# Mutating a minibinder against a Marinitoga Mut7-C RNAse domain-containing protein

The target is a Mut7-C RNAse domain-containing protein from Marinitoga.

Target sequence: MNEFCFILDATLGKLAQKIRILGFNAMYFNNITYEELEIFISKNSNCIVLTRNRKFYEKLKEKYDILFIKSDLWRAQLRFVVKKLNLKLINLKIFSRCIICNSQLVKVKKENYKDIIPDHVYRTCDEYSYCEKCQKIYWHGTHVEHVLCDLREIFKE

Starting binder: QSDAEIVAMLAFYLLMYETGNPEEALRLLREFFNEVLKPEGENGELSAEEAEEEREAVEEFIREGNEAADRIDAYYRENYPQYFSQ

A model of the two together, with the target as the first chain:
């Protein structure tokens, strides 16, 4: 199964978070210079580069898979990504990536993490994911778990 | 599935993740299609013909997006009425 990876410049931090929630590898560094970023891109040339910097785009467009994004609003940015990549809901691994560091999350048992889960969450939520790098626990509200199934039902052919 | 349907599905999921409230998520989804989405970045660099084609494409996208939002809205009101104001 083909997986997309993305490299985003510093202006696209919110989009990077959304893309990570959808399960894509989204490499974003909020303190990276464009010189450093170009070096990083050369070492990860199979990834799709997203930038709002027209000069950077024009410099690299003949060499790398790079997209210029004009809007600063994440919903408009998402539209562009969906259109350009012909994304389908079935290809997504939603909520499998850490929003902060981009590491893959692991499913965990709440009993092993009781000391870092708020008591009210522990009583009401059953599914948990953990980022080993950030040492941060994530949980799915029950309404979020159903949303993907509902959307598949609503839009099935 | 159209690009507008996919965007509506993904945006609705993300808005549900943020708000936890389907009524609010649907309001924000419609706000996106009806008020926020404009072809402002294409002005000044497009011929008159290219600008008209972009406008028509955005209008079609908005129409399809609102249709998708209406389908989500109907489903959620029927299956989760407890989350909606009466």
């Amino acid at each position: 199964m083909n997986e997309f990876c993305f490299i985003l410049d510093a202006t696209l931090g919110k989009l990077a978070q959304k893309i990570r929630i959808l399960g894509f590898n989204a490499m974003y560094f909020n303190n990276i210079t464009y010189e450093e970023l170009e070096i990083f891109i050369s070492k990860n040339s199979n990834c799709i580069v997203l930038t709002r910097n027209r000069k950077f785009y024009e410099k690299l467009k003949e060499k790398y898979d790079i997209l210029f994004i004009k809007s600063d609003l994440w919903r408009a940015q998402l539209r562009f990504v969906v259109k350009k990549l012909n994304l389908k809901l079935i290809n997504l691994k939603i909520f499998s990536r850490c929003i902060i560091c981009n590491s893959q999350l692991v499913k965990v048992k709440k009993e092993n993490y009781k000391d870092i889960i708020p008591d009210h969450v522990y009583r009401t939520c059953d599914e948990y994911s953990y980022c080993e790098k950030c040492q941060k626990i994530y949980w799915h509200g029950t309404h979020v778990e159903h949303v993907l199934c509902d959307l598949r039902e609503i839009f099935k052919e | 599935q159209s690009d507008a349907e996919i965007v509506a599905m993904l945006a609705f999921y993300l808005l549900m993740y943020e708000t936890g409230n389907p009524e609010e998520a649907l309001r924000l989804l419609r706000e996106f299609f009806n008020e926020v989405l404009k072809p402002e970045g294409e002005n000044g660099e497009l011929s008159a013909e290219e600008a008209e084609e972009e406008r028509e494409a955005v209008e079609e996208f908005i129409r399809e997006g609102n249709e998708a939002a209406d389908r989500i809205d109907a489903y959620y009101r029927e299956n989760y009425p407890q989350y909606f104001s009466q």

Every structure and binding effect described here was predicted by computation, not measured.

## 1. E18A, T19I, L37E and E54D

The first mutant combined E18A, T19I, L37E and E54D, and was predicted to bind more tightly than the starting design. In the binder's loop, Leu37 had only grazed target Arg79. Glu37 lay against target Leu73, Trp74 and Arg75, hydrogen-bonding to the backbone of the last two and forming a salt bridge with Arg75. On helix 3, Asp54 gained a hydrogen bond to target Ser71 and contact with Ala76. On helix 1, Ala18 gave up the salt bridge to target Lys18, and position 19 had no lasting contact before or after.

The new polar bonds plausibly helped, but the pose also shifted and no mutation was tested alone. This mutant became the parent.

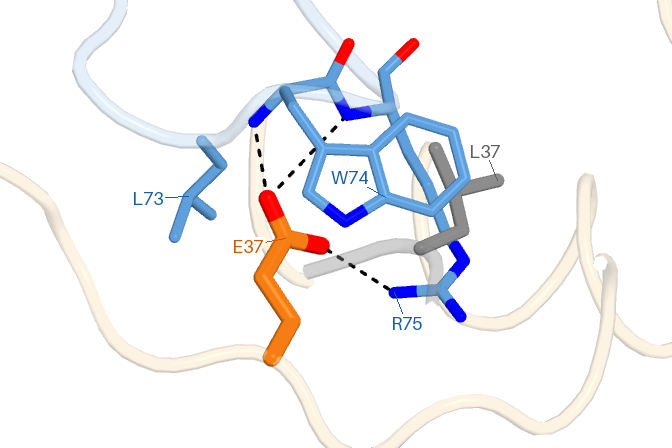
L37E beside target Leu73, Trp74 and Arg75, with the old side chain gray, the new one orange and target residues blue. In every panel, a dashed line is a polar contact in that particular model; the discussion ignores those that don't recur across predictions.

## 2. Y75K

Y75K left predicted binding about the same. On binder helix 3, Tyr75 had hydrogen-bonded to target Asp150 and rested against Glu153 and Ile154. Lysine lost Asp150 but kept Ile154 and formed a salt bridge with Glu153, so one polar interaction may have replaced another on this acidic patch. The parent was retained.

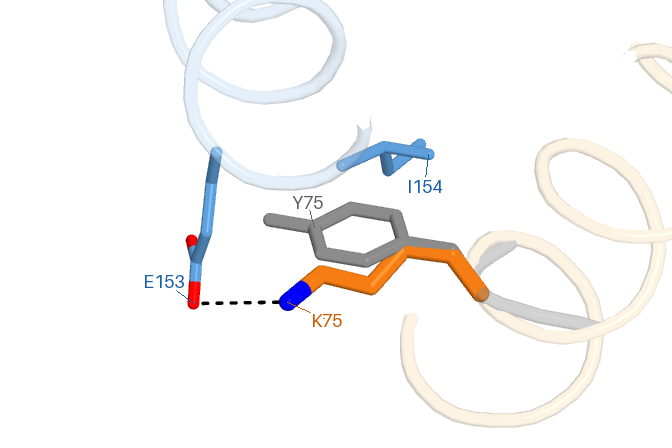
Y75K with target Glu153 and Ile154.

## 3. A11N, E35T, E50K and A68F

Together, A11N, E35T, E50K and A68F came out far behind in the prediction. The mutant could not be placed reliably on the target, so only the old contacts offered clues. Binder Glu35 had formed salt bridges with target Lys14 and Lys18, and Glu50 with target Lys70. Binder Ala11 had brushed target Leu22, and Ala68 had sat against Phe155.

Removing one acid and reversing another's charge near lysines could have been costly, as could crowding at either alanine site. The causes could not be separated, and the mutant was dropped.

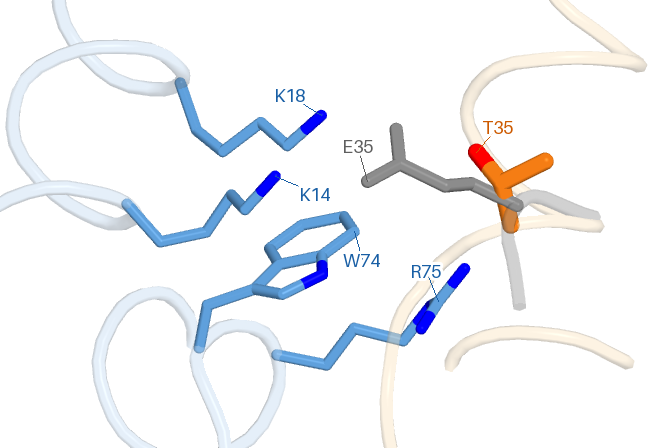
E35T near target Lys14, Lys18, Trp74 and Arg75.

## 4. E5D

The predicted effect of E5D was neutral. Near the start of binder helix 1, the shorter acid touched target Phe155 just as glutamate had, suggesting that the extra length mattered little. Glu5 stayed.

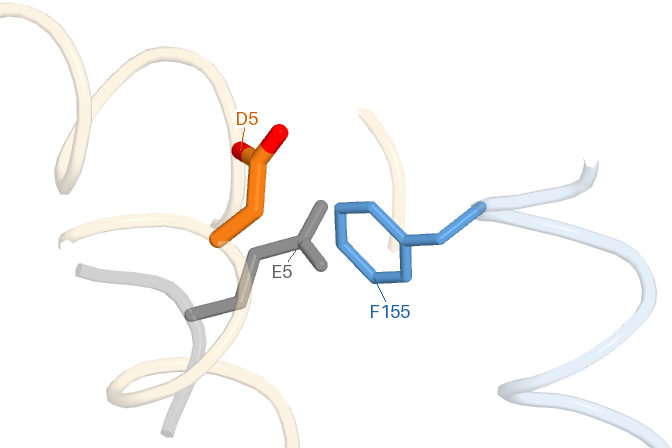
E5D next to target Phe155.

## 5. F33Y

With F33Y, the modelled interaction was essentially unchanged. This helix 2 residue hydrogen-bonded to target Arg75 through its own backbone, which tyrosine did equally well. The added hydroxyl found no target partner, and the parent stood.

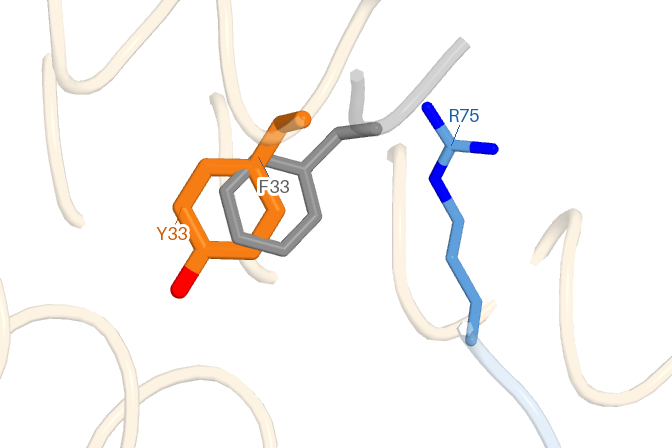
F33Y alongside target Arg75.

## 6. V7F

V7F was predicted to diminish binding. Both side chains met target Leu22 and Leu78 from binder helix 1, but the mutant lost contacts elsewhere: binder Ile6 with target Val82, Val58 with target Leu73, and Phe61 with target Arg75. The ring was probably too bulky for the site and eased its neighbors away from the target. Valine was kept.

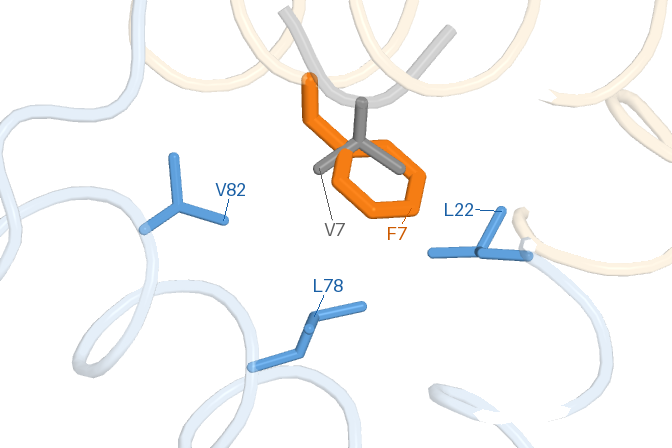
V7F among target Leu22, Leu78 and Val82.

## 7. E45H

E45H made little difference to predicted binding. The loop's Glu45 had formed a salt bridge with target Arg54, whereas histidine only skimmed target Lys70. Binder Asn43 gained contact with target Asp72, while Leu46, Asp54 and Ile72 each lost a target contact. The salt bridge appeared dispensable, but the mutation was not adopted.

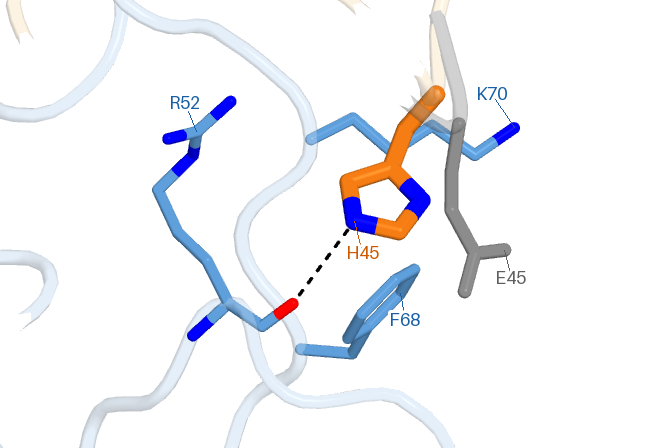
E45H near target Arg52, Phe68 and Lys70.

## 8. A57E

A57E came out level with the parent in the prediction. On binder helix 3, alanine and glutamate alike made only glancing contact with target Arg79. An acid near an arginine might have formed a salt bridge, but none appeared, and Ala57 remained.

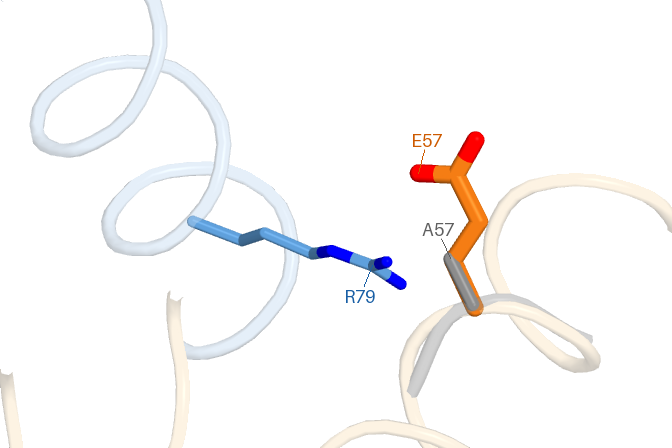
A57E beside target Arg79.

## 9. Y76F

Y76F was predicted to bind about as tightly as the parent. Removing the hydroxyl from this helix 3 residue ended its hydrogen bond to target Asp150, though the ring still lay against Asp150 and also met Ile154. Binder Ile72 lost touch with Ile154. That hydrogen bond seemed expendable, perhaps because binder Tyr75 and Tyr80 also served Asp150. The parent was unchanged.

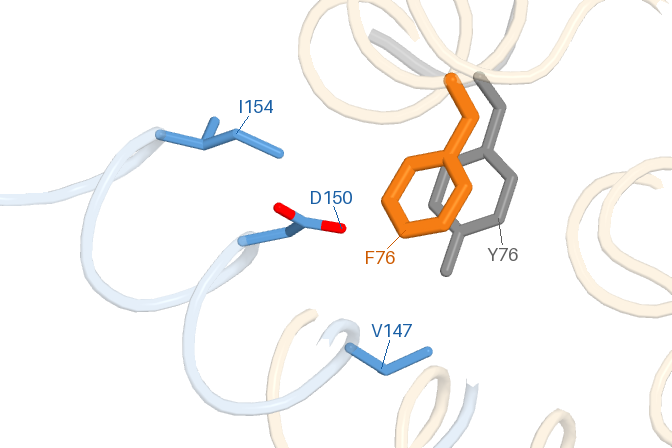
Y76F with target Val147, Asp150 and Ile154.

## 10. D3P

The modelled interaction got stronger with D3P. Proline kept the aspartate's contacts with target Arg79, Val82 and Lys83 but gave up the salt bridge to Lys83. Binder Leu46 and Asp54 also lost contact with target Ser71 and Ala76, respectively.

The contacts did not explain the gain. Proline often suits the first turn of a helix, so it may have steadied the start of helix 1. This mutant became the parent.

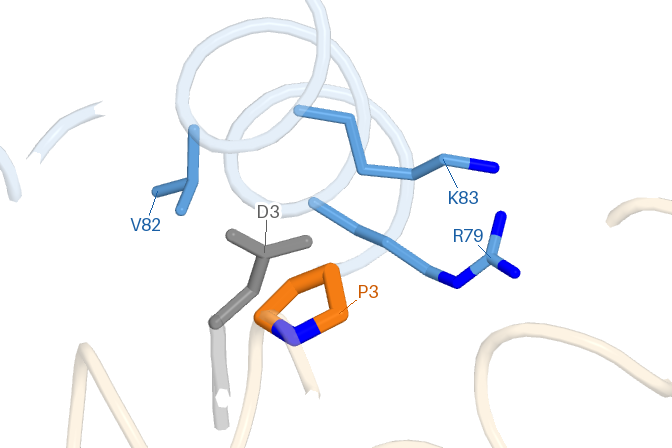
D3P against target Arg79, Val82 and Lys83.

## 11. M9Q

M9Q had no appreciable predicted effect. Glutamine, similar in length to methionine, preserved helix 1's contacts with target Leu151 and Phe155, although binder Pro3 lost touch with target Lys83. The site apparently tolerated a polar tip, but Met9 was retained.

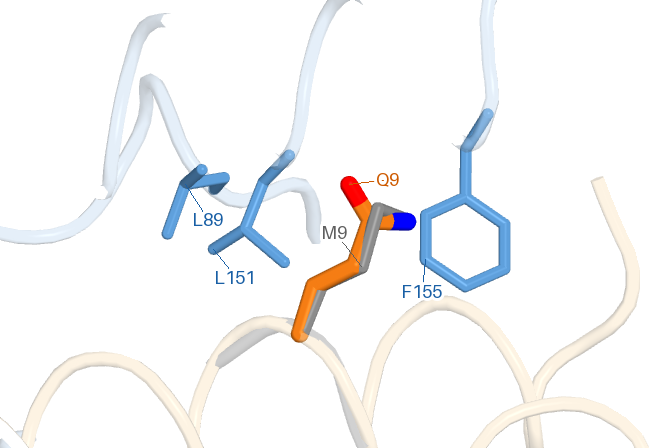
M9Q near target Leu89, Leu151 and Phe155.

## 12. F12Y, E35H, E40Q and R71K

The mutant carrying F12Y, E35H, E40Q and R71K was predicted to bind far more weakly. In the binder's loop, His35 kept its backbone hydrogen bond to target Arg75 but lost the salt bridges to Lys14 and Lys18. Gln40 lost the glutamate's bonds to target Lys14 and Arg52, kept the backbone pairing with Asp72 and gained a hydrogen bond to Gln77. On helix 3, Lys71 still touched target Phe155 but no longer bonded to the backbone of Ile154. On helix 1, Tyr12 preserved contact with target Val147 and Leu151.

Neutralizing loop acids that faced a basic surface was a plausible cause, though unproven in this combination. None of these mutations was kept.

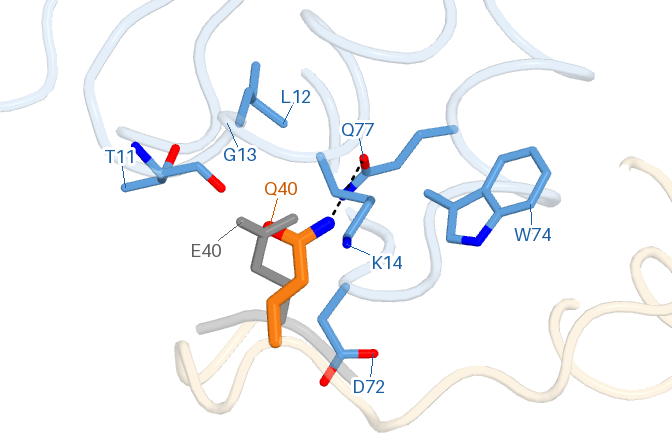
E40Q with target Thr11, Leu12, Gly13, Lys14, Asp72, Trp74 and Gln77.

## 13. L10A, N43D, Y75D and Y76H

For L10A, N43D, Y75D and Y76H together, the predicted effect was strongly negative. Binder Leu10 had nestled among target Leu22, Phe24, Leu89 and Leu92, while alanine scarcely reached Leu22 and Leu92. Binder Asp75 and His76 lost the tyrosines' hydrogen bonds to target Asp150 and their contact with Ile154, leaving His76 just brushing target His143 and Val147. Binder Asp43 lost a faint contact with target Arg52. The pose shifted, and other helix 1 contacts changed with it.

An underfilled hydrophobic pocket and a new acid facing an acidic patch were both credible, unseparated causes. The parent stayed.

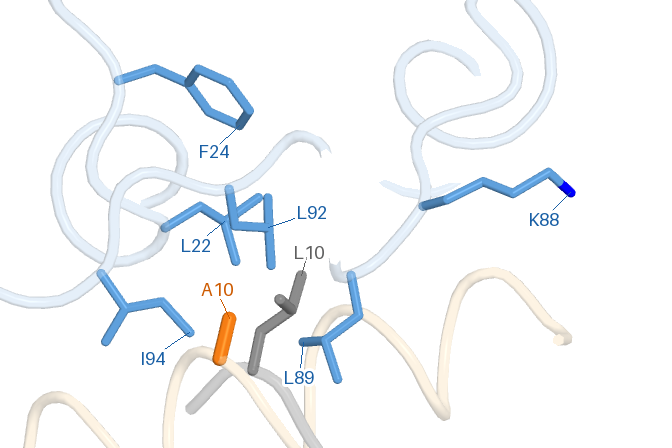
L10A amid target Leu22, Phe24, Lys88, Leu89, Leu92 and Ile94.

## 14. K38Q

Predicted binding held steady with K38Q. Neither side chain at this loop position made lasting contact with the target, which probably explained the indifference. The mutation was set aside.

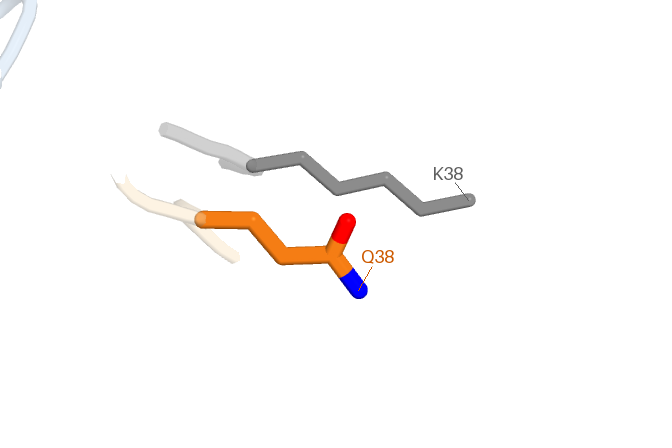
K38Q, with no target residue close enough to be drawn.

## 15. L14S

L14S was predicted to boost binding. On binder helix 1, Leu14 had leaned on target Leu22, whereas serine hydrogen-bonded to the backbone of target Ile21, Leu22 and Gly23. Binder Asp54 also regained contact with target Ala76. Exposed backbone at the end of a target helix likely suited a small hydroxyl better than a bulky hydrocarbon. This mutant became the parent.

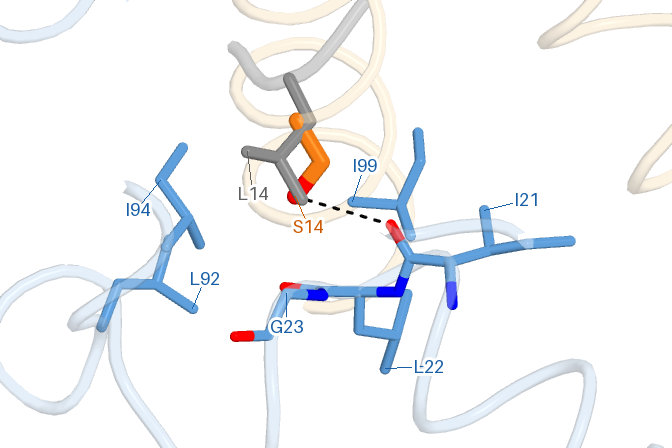
L14S with target Ile21, Leu22, Gly23, Leu92, Ile94 and Ile99.

## 16. L10K

The modelled interaction got weaker with L10K. Lysine still reached target Leu22, Phe24 and Leu92 and added a hydrogen bond to the backbone of Lys88, but lost Leu89. That bond probably could not repay placing a charge in a hydrophobic pocket. Along with the earlier alanine mutant, this suggested a need for nonpolar bulk here, and binder Leu10 was kept.

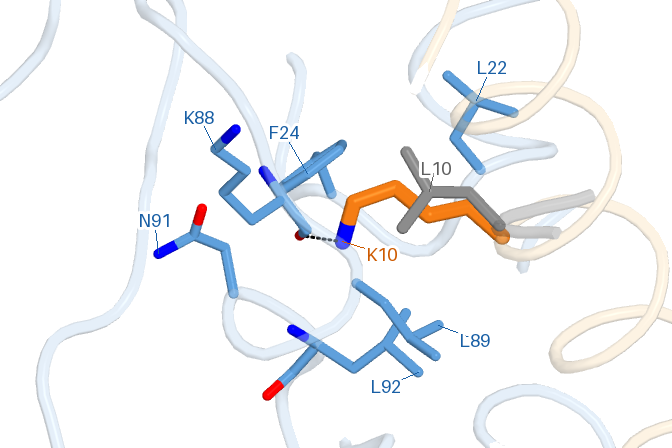
L10K among target Leu22, Phe24, Lys88, Leu89, Asn91 and Leu92.

## 17. F12M

F12M came out even in the prediction. Methionine kept helix 1's contact with target Leu151 but lost Val147, and binder Tyr13 lost target Val144. A flexible hydrophobic side chain apparently sufficed in place of the ring. The parent was retained.

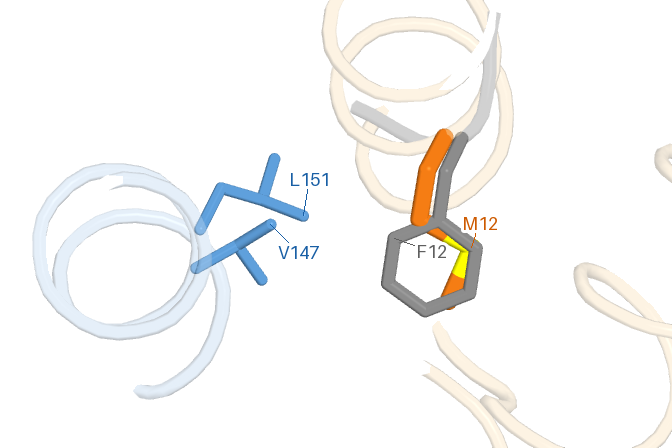
F12M beside target Val147 and Leu151.

## 18. E45S

E45S neither raised nor lowered predicted binding appreciably. Like histidine before it, serine gave up the salt bridge to target Arg54 and only grazed Lys70, while binder Ser14 gained contact with target Phe95. This again suggested that the loop did not depend on that bridge. Glu45 stayed.

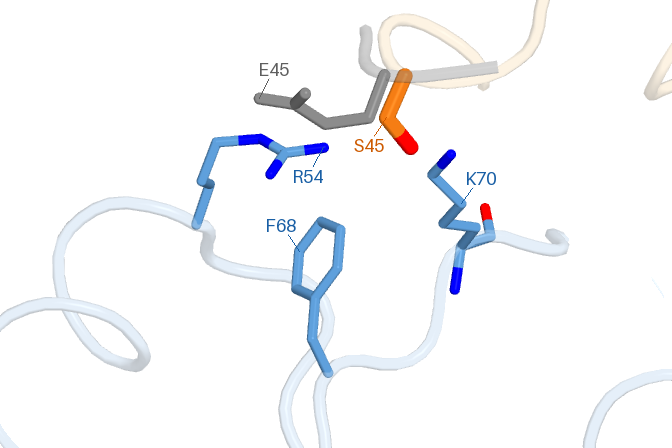
E45S near target Arg54, Phe68 and Lys70.

## The final design and what the target favors

The best design was mutant 15, carrying D3P, L14S, E18A, T19I, L37E and E54D. It came out far ahead of the start in the prediction, with a confidently modelled interface.

Final binder: QSPAEIVAMLAFYSLMYAIGNPEEALRLLREFFNEVEKPEGENGELSAEEAEEDREAVEEFIREGNEAADRIDAYYRENYPQYFSQ

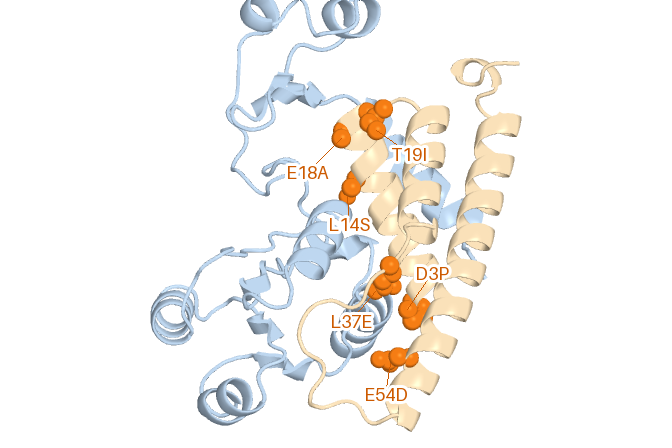
The final complex, with the target pale blue, the binder pale orange and side chains that differ from the start as orange spheres.

The predictions favored well-fitted hydrophobic side chains on binder helix 1: valine at 7 against target Leu22 and Leu78, and leucine at 10 in the pocket of target Leu22, Phe24, Leu89 and Leu92. A large ring at 7 or a lysine at 10 was unfavorable. Proline suited position 3, and a small hydrogen-bonding side chain suited position 14, facing the target backbone from Ile21 to Gly23.

In the binder's loop, the predictions favored acids at 35, 37 and 40, facing target Lys14, Lys18 and Arg75. Helix 3 added Glu50 near target Lys70 and Asp54 near Ser71. All of this evidence came from combined mutations, so individual contributions remained uncertain.

Binder Tyr75, Tyr76 and Tyr80 met the acidic patch around target Asp150. Lysine at 75 or phenylalanine at 76 was tolerated alone, but the mutant that included Asp75 and His76 fared much worse in the prediction. Positions 5, 9, 12, 33, 38, 45 and 57 accepted the single substitutions tried without predicted gain. Overall, the predictions favored keeping the hydrophobic fit snug, pairing with exposed target backbone, and not stripping several acids from the face that met the target's basic residues.